The target is an anti-sigma factor from an unclassified Caulobacter, possibly just one domain of it.

Target sequence: MAFEHPSAALLSDYDRGGLAPGAALAVVAHLDLCRQCRLALGRMENRRWTKATSRNVPDGGLADARGRHEAPSAGGPLPRALRRIAVGRWRPAGRGVASAPLQGVSGLGESVHLLKAAPGTPFALPDAAELLLVATGAVQVGLTRYGGGDFLDLAATRVRHAAADARTGCLCLVVGGDELYRSHA

Starting minibinder: SSFSSFGEAFREFKRILDAYRRGEVSREEAVRRLRELLEKNPLLWILAGPPYLDDDGLNPEEVLERYR

Predicted starting complex, target first:
């Protein structure tokens, strides 16, 4: 189960440069908040390197994940990767919900946007959405609650009904699936 | 091909780092290639640099220090 983290396969694809920009952004934003995944990525990098393999890769770092990250407040800082990308104009996307494109990332072969929802607001994730990264606040998707830093693979579930946390609302990065992975044919 | 230029730039970034770690390119050549690549592909400052680097984004010299 990898509801809270990118899968090993997704991290591997990131490591090799195989992800489109929106998926890469979701992974990088998660890495900013998740030491476990940063360590996993470091081990992948070290395994690719045979000439100078050494005892550089920390052992046991993945076992230190002890629970869900505490959700940052809605007023807390965005993950560093998200702070460095210009956010376009916020537009209404339903009652209590707004979305904004990410300049320089949205439209690079993916549907990529930020979504924010006021406290307690129910909403539906787009049918094409494949990844969700919770940046601040918390959101319930189906029966599971996700907080800041949590990474969801929506292609692995069929649930599109969500509700922003009753106290904090939510801010999420949503990545569509039209070019998440590309075949070399 | 149908790939975006960003994808190719990201893979080139990784190839330069791997070649440096394997000793196939000198530090000076790796720095030169990384600077040129980052200047032409600004999103790499954000998307290829892991969040464990400092707030100023990628510095090729500092990135290479982590790899040898």
């Amino acid at each position: 189960m990898a509801f809270e983290h990118p899968s090993a396969a997704l991290l591997s694809d990131y490591d090799r440069g195989g992800l489109a920009p929106g998926a890469a952004l979701a992974v990088v934003a998660h890495l900013d908040l998740c030491r476990q995944c940063r360590l996993a990525l470091g081990r992948m990098e070290n395994r690719r390197w045979t000439k100078a393999t050494s005892r550089n890769v920390p052992d046991g770092g993945l076992a230190d994940a002890r629970g869900r990250h505490e959700a940052p407040s809605a007023g807390g800082p965005l993950p560093r990767a998200l702070r460095r990308i210009a956010v376009g104009r916020w537009r209404p996307a339903g009652r209590g919900v707004a979305s904004a494109p990410l300049q320089g990332v949205s439209g690079l072969g993916e549907s990529v946007h930020l979504l924010k929802a006021a406290p307690g607001t129910p909403f539906a994730l787009p049918d094409a959405a494949e990844l969700l990264l919770v940046a601040t606040g918390a959101v319930q998707v189906g029966l599971t609650r996700y907080g800041g830093g949590d990474f969801l693979d929506l292609a692995a579930t069929r649930v599109r009904h969500a509700a922003a946390d009753a106290r904090t609302g939510c801010l999420c990065l949503v990545v569509g699936g039209d070019e998440l992975y590309r075949s070399h044919a | 091909s149908s790939f975006s230029s960003f994808g190719e730039a990201f893979r080139e970034f990784k190839r330069i780092l791997d070649a440096y770690r394997r000793g196939e390119v000198s530090r000076e050549e790796a720095v030169r290639r990384l600077r040129e690549l980052l200047e032409k592909n600004p999103l790499l400052w954000i998307l290829a640099g892991p969040p464990y680097l400092d707030d100023d984004g990628l510095n090729p010299e500092e990135v290479l220090e982590r790899y040898r």

All structures and binding effects here are model predictions, so experiments could tell a different story.

The first step is R11->E/P51->A/Y67->R, which should bind about as avidly as the starting design, our current lead. The binder's R11 lies against target G17, whereas glutamate only brushes target R16. Alanine at 51 trades proline's contacts with target V28, L31 and D32 for one with Y14, and arginine at 67 drops the tyrosine's hydrogen bond to target E45. The binder repositions and gains contacts, including W45 against target R84, which may offset the losses.

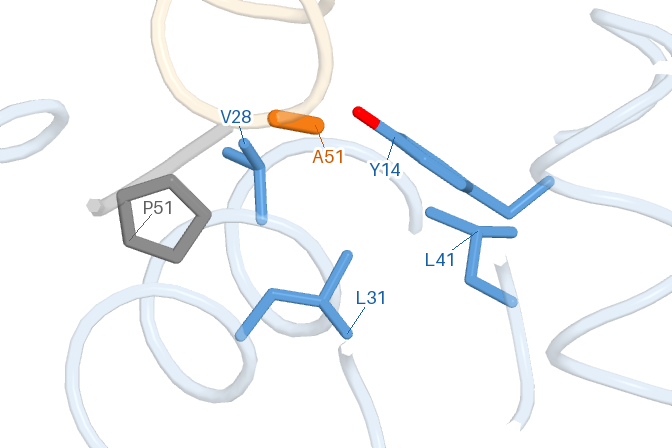
P51->A with the old binder overlaid on the new pose, showing the old side chain in gray, the new one in orange and target Y14, V28, L31 and L41 in blue. Each close-up shows one of several predicted models, with close polar atoms joined by dashes; only those that persist from model to model count as bonds in the text.

Next, D18->S seems not to matter for predicted binding. The aspartate, on the binder's first helix, forms a salt bridge with target R48, while serine finds no lasting partner. That bridge probably contributes little, as is common when water competes for both charges.

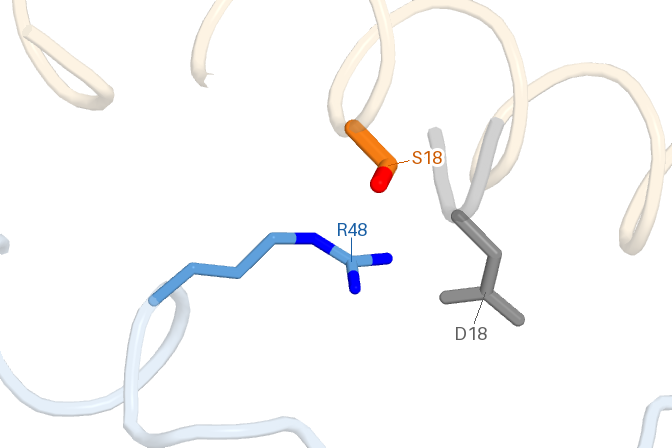
D18->S beside target R48.

For F10->K/I46->L/P50->Y, the computed verdict is destabilizing. Lysine at 10 hydrogen bonds to the backbone of target Y14 but gives up the phenylalanine's packing with that residue. On the third helix, I46 nestles against target A81, R84 and I85, while leucine meets L25 instead. The new Y50 reaches target Y14, V28, L31 and R38, yet the binder moves and its K14 loses a salt bridge to target E45. Any of the three substitutions could be responsible.

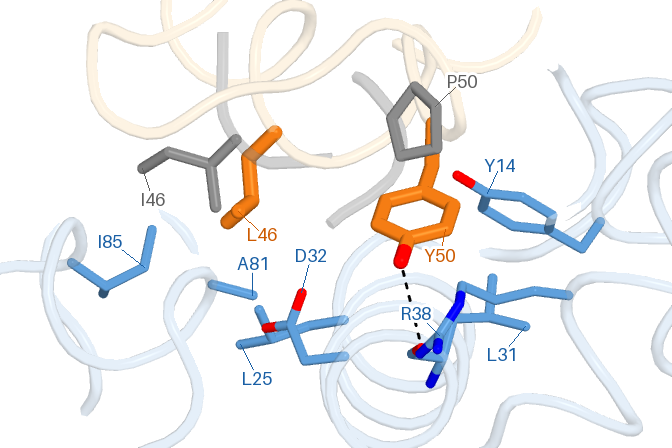
I46->L and P50->Y among target Y14, L25, L31, R38, A81 and I85.

With D18->R, the binder is expected to hold on as well as the current lead. The bridge to target R48 disappears again, and the arginine makes no regular contact. Tolerating a full charge reversal strengthens the case that this pairing is dispensable.

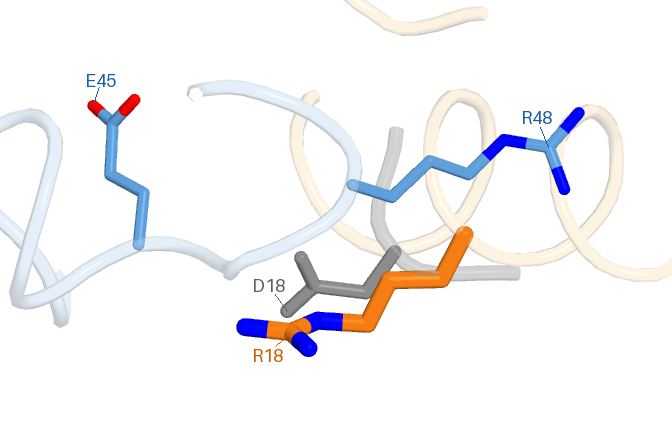
D18->R near target E45 and R48.

F10->I/Y67->F/R68->M appears to hurt binding in the model. Isoleucine at 10 keeps target G17 but loses Y14, perhaps because it lacks the reach of an aromatic ring. Phenylalanine at 67 has no hydroxyl to offer target E45, and methionine at the previously unengaged position 68 only grazes target R55. The bridge from binder K14 to target E45 also breaks. Since step 1 tolerates losing Y67, position 10 is the likelier suspect.

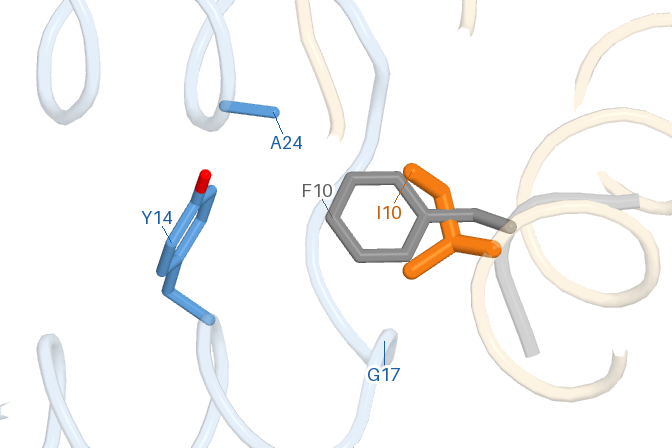
F10->I with target Y14, G17 and A24.

The prediction for F3->M/F10->L/D55->S is destabilizing. Methionine gives position 3 a new contact with target L108, but leucine at 10 only skims target Y14 and G17. In the loop after the third helix, serine cannot replace the salt bridge from D55 to target R80. Either loss could plausibly outweigh the added hydrophobic contact.

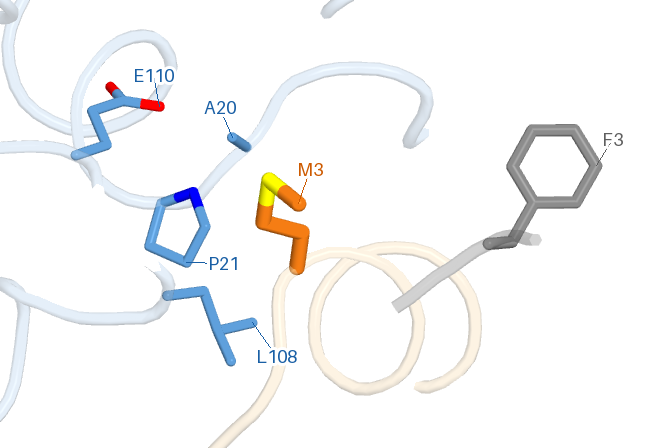
F3->M near target A20, P21, L108 and E110, with the old binder overlaid on the new pose.

F6->E/I46->W/Y67->M should bind far less avidly than the current lead. No reliable complex emerges, so only the old contacts can guide us. A charge replaces the ring resting on target P21, a much larger side chain replaces the isoleucine against target A81, R84 and I85, and the hydroxyl that binds target E45 is gone. Crowding at 46 is a reasonable guess, but nothing isolates it.

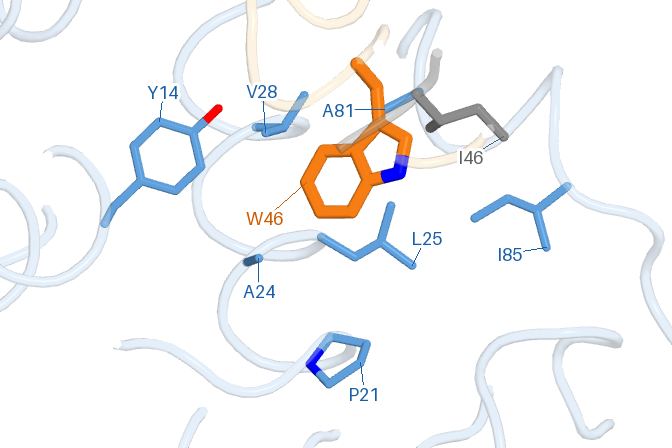
I46->W overlaid on the earlier design's pose, among target Y14, L25, V28, A81 and I85.

D18->V looks unimportant for modelled binding. Valine exchanges the bridge to target R48 for a nonpolar contact with target W49. Position 18 has now accepted acidic, basic, polar and hydrophobic side chains with little consequence.

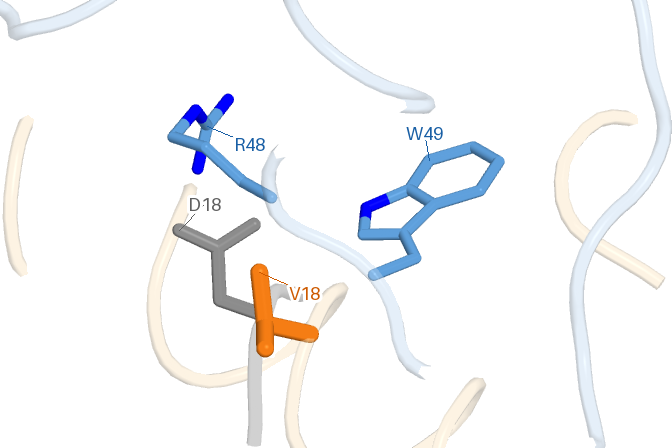
D18->V beside target R48 and W49.

R11->S/K14->R/L43->W comes out as strongly destabilizing in the prediction, with no trustworthy placement on the target. In the current lead, R11 touches target G17, K14 bridges target D15 and E45, and L43 sits against target G104 and V105. Arginine keeps the charge at 14 but changes its geometry, and tryptophan may be too large at 43. Their effects cannot be separated from shortening residue 11.

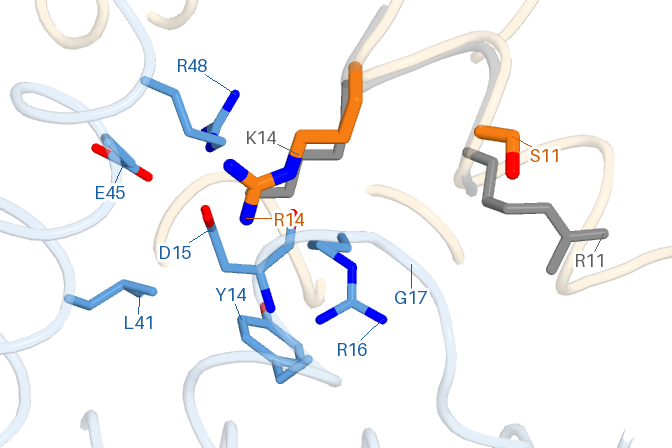
K14->R and R11->S overlaid on the earlier design's pose, with target D15, R16, G17, E45 and R48.

With F3->S/F6->K/G49->A, expect weaker binding than the current lead. Position 3 stays out of contact, and alanine at 49 loses glycine's faint touch on target V28. Lysine at 6 lies against target L108 rather than P21, and binder K14 again loses target E45. Giving up a ring on the nonpolar proline is a plausible cost, though it is not tested alone.

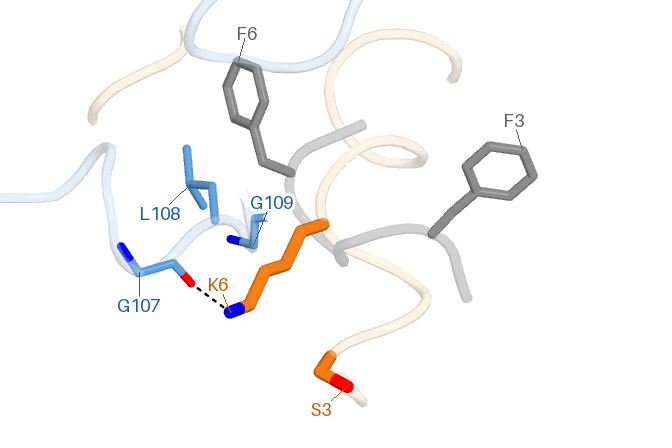
F6->K and F3->S near target G107, L108 and G109, with the old binder overlaid on the new pose.

R21->L/L43->I/R68->P seems to leave predicted binding unchanged. Leucine at 21 gives up the arginine's hydrogen bonds with target E45 and W49 but still leans on the tryptophan. Isoleucine at 43 preserves the contacts with target G104 and V105, and the terminal proline picks up target L62. Similar packing may be enough here, even though binder P51 slips off target L31 and D32.

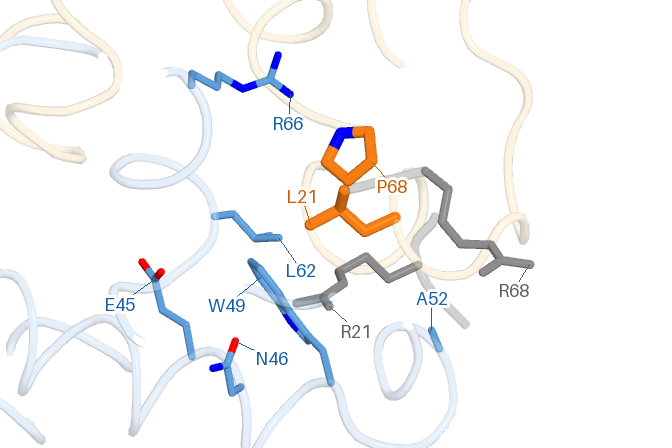
R21->L and R68->P with target E45, W49, A52 and L62.

The modelled verdict on R21->K is neutral. Lysine makes only glancing contact with target E45 and T53, losing both the hydrogen bonds and the packing on target W49. The binder shifts, bringing its L43 onto target P21 and off V105. Apparently none of the arginine's interactions is essential.

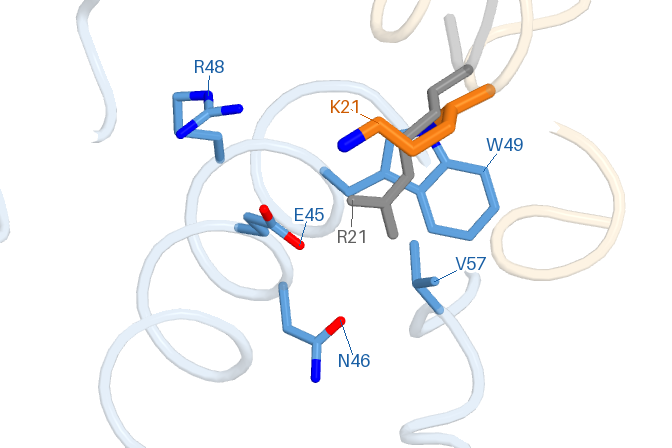
R21->K near target E45, N46, R48 and W49.

A binder carrying F6->Y should match the current lead in avidity. Tyrosine keeps the ring against target P21 and adds A24. Elsewhere, binder P50 gains target V28 and L31, while P51 loses target L31 and D32, and Y52 loses target R38. It looks like an even trade, with room at position 6 for a hydroxyl.

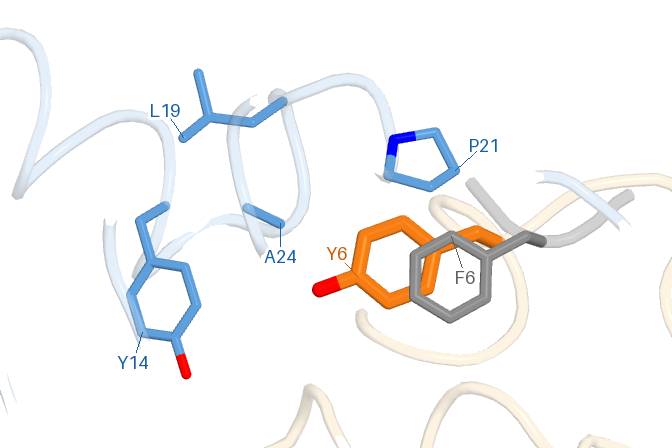
F6->Y with target Y14, L19, P21 and A24.

R11->W seems to harm predicted binding. The tryptophan lies against target R16 instead of G17, and the binder moves, losing the same P51 and Y52 contacts as in the previous step without any gains elsewhere. Glutamate is tolerated here in step 1, so bulk is a better explanation than the missing positive charge.

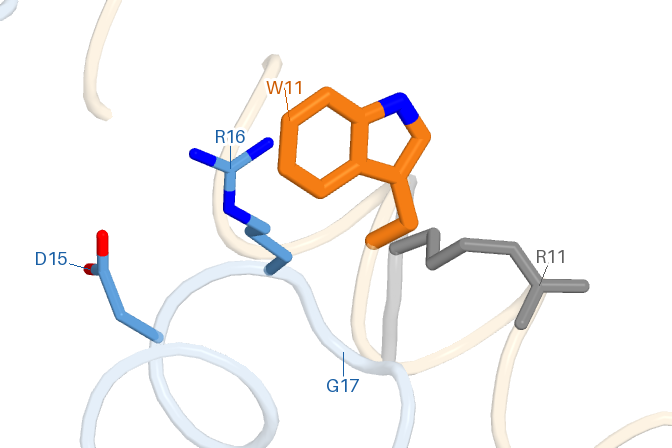
R11->W beside target D15, R16 and G17.

F10->D is predicted to be severely destabilizing, and yields no credible bound structure. This single substitution replaces a ring covering target Y14 and G17 with a short, charged side chain that would be costly to bury. It isolates position 10 as important and fits the weaker results in steps 3, 5 and 6.

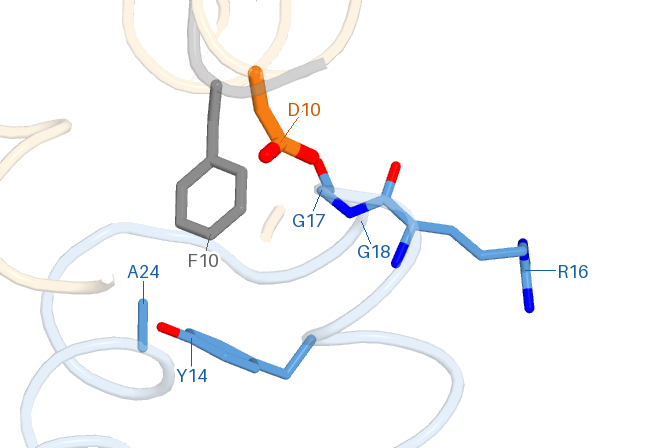
F10->D overlaid on the earlier design's pose, with target Y14, R16, G17, G18 and A24.

The G57->D variant should bind more avidly, and it becomes the current lead. This loop glycine only brushes target R84, and the aspartate has no consistent partner, so direct contacts do not explain the gain. The binder resettles with L17, P50 and R66 against target W49, while its R21 leaves that tryptophan and its D54 loses a backbone hydrogen bond to target R84. Replacing a flexible glycine may favor a different loop shape.

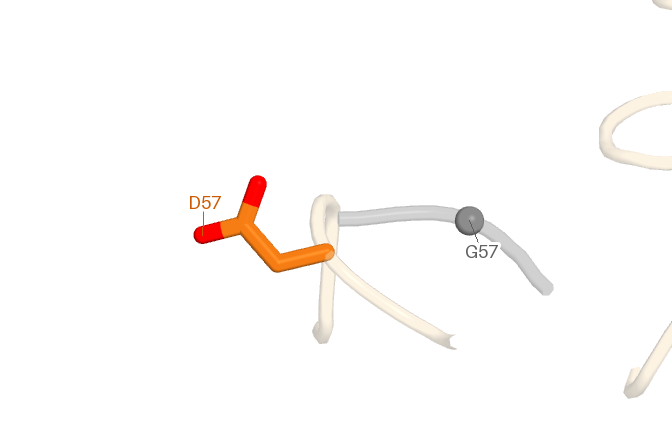
G57->D with the old binder overlaid on the new pose and no target residue close enough to draw.

Added to that lead, L38->R/L44->Y/L53->V appears to hurt computed binding badly. Position 38, on the second helix, stays clear of the target, while tyrosine at 44 newly reaches target P21 and L108. Valine at 53 loses the leucine's backbone hydrogen bond to target R80, and binder I46 and P50 come off target I85 and W49, respectively. Neither L38 nor L44 regularly touches the target, so they may instead support the binder's own fold.

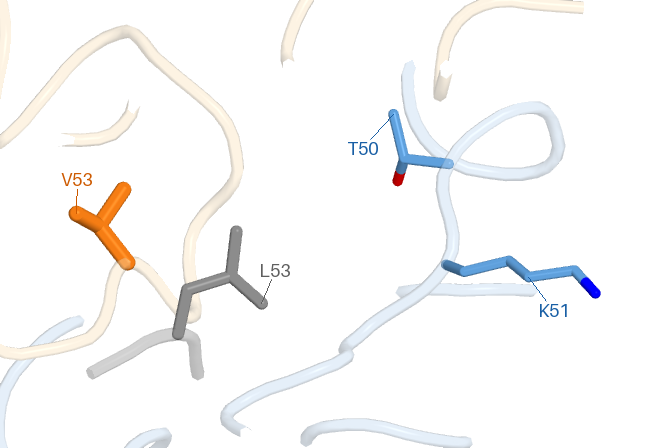
L53->V with target T50 and K51.

For G49->F/P50->Y/Y67->R, also built on G57->D, the computed verdict is stabilizing, and all three substitutions are kept. Tyrosine at 50 trades proline's contact with target W49 for packing against target R80, A81 and R84, plus hydrogen bonds to both arginines, the one to R80 through the backbone. An aromatic ring suits the long arms and flat charged groups of arginines. Phenylalanine at 49 has no stable partner, and arginine at 67 leaves target R47 and W49 to graze G61 and L62. Binder R21 regains target W49, and R22 meets target T53.

Y50 is the obvious candidate for the gain, but it is not isolated, and the same substitution sits elsewhere in the weaker variant of step 3.

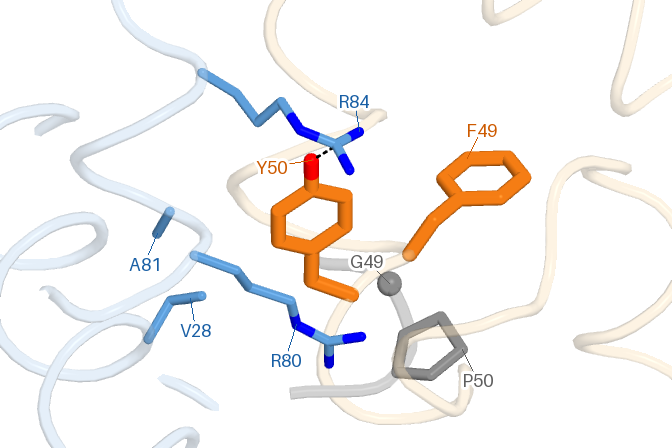
P50->Y and G49->F with target V28, R80, A81 and R84, the old binder overlaid on the new pose.

That makes G49->F/P50->Y/G57->D/Y67->R the best design overall, with a confidently modelled interface and far stronger predicted binding than the start.

Final sequence: SSFSSFGEAFREFKRILDAYRRGEVSREEAVRRLRELLEKNPLLWILAFYPYLDDDDLNPEEVLERRR

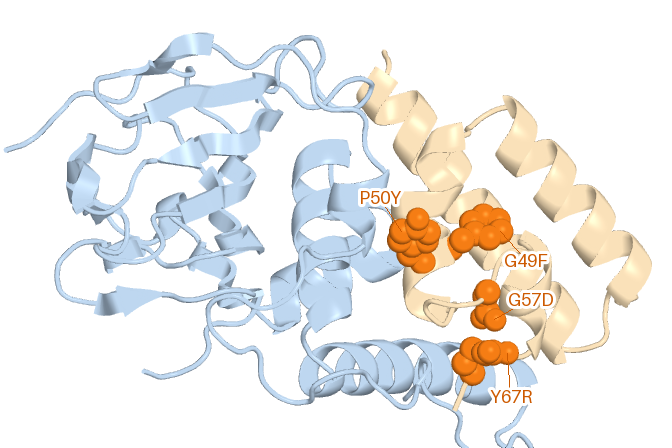
The final complex, with the target in pale blue, the binder in pale orange and side chains that differ from the start as orange spheres.

For this target, the predictions favor a first helix with phenylalanine at 10 over target Y14 and G17, and an aromatic residue at 6 against target P21 and A24. Binder K14 looks worth keeping for its bridges to target D15 and E45, since every variant seen to lose the E45 bridge fares worse. Positions 18 and 21 are permissive.

On the third helix, the favored design has medium-sized aliphatic side chains: 43 at target G104, 46 at target A81, R84 and I85, and 47 at target P21, A24 and L25. Binder Y50 lies along target R80 and R84, P51 covers target V28 and L31, and Y52 hydrogen bonds to target E45. The following loop holds target R80 through the backbone of 53 and 54 and the acidic side chain of 55, and aspartate is preferred to glycine at 57.

The clearest things to avoid, according to the predictions, are aspartate at 10 and tryptophan at 11. On weaker evidence from combined substitutions, be wary of other replacements at 10, charges at 6, tryptophan at 43 or 46, and changing the leucines at 38, 44 and 53.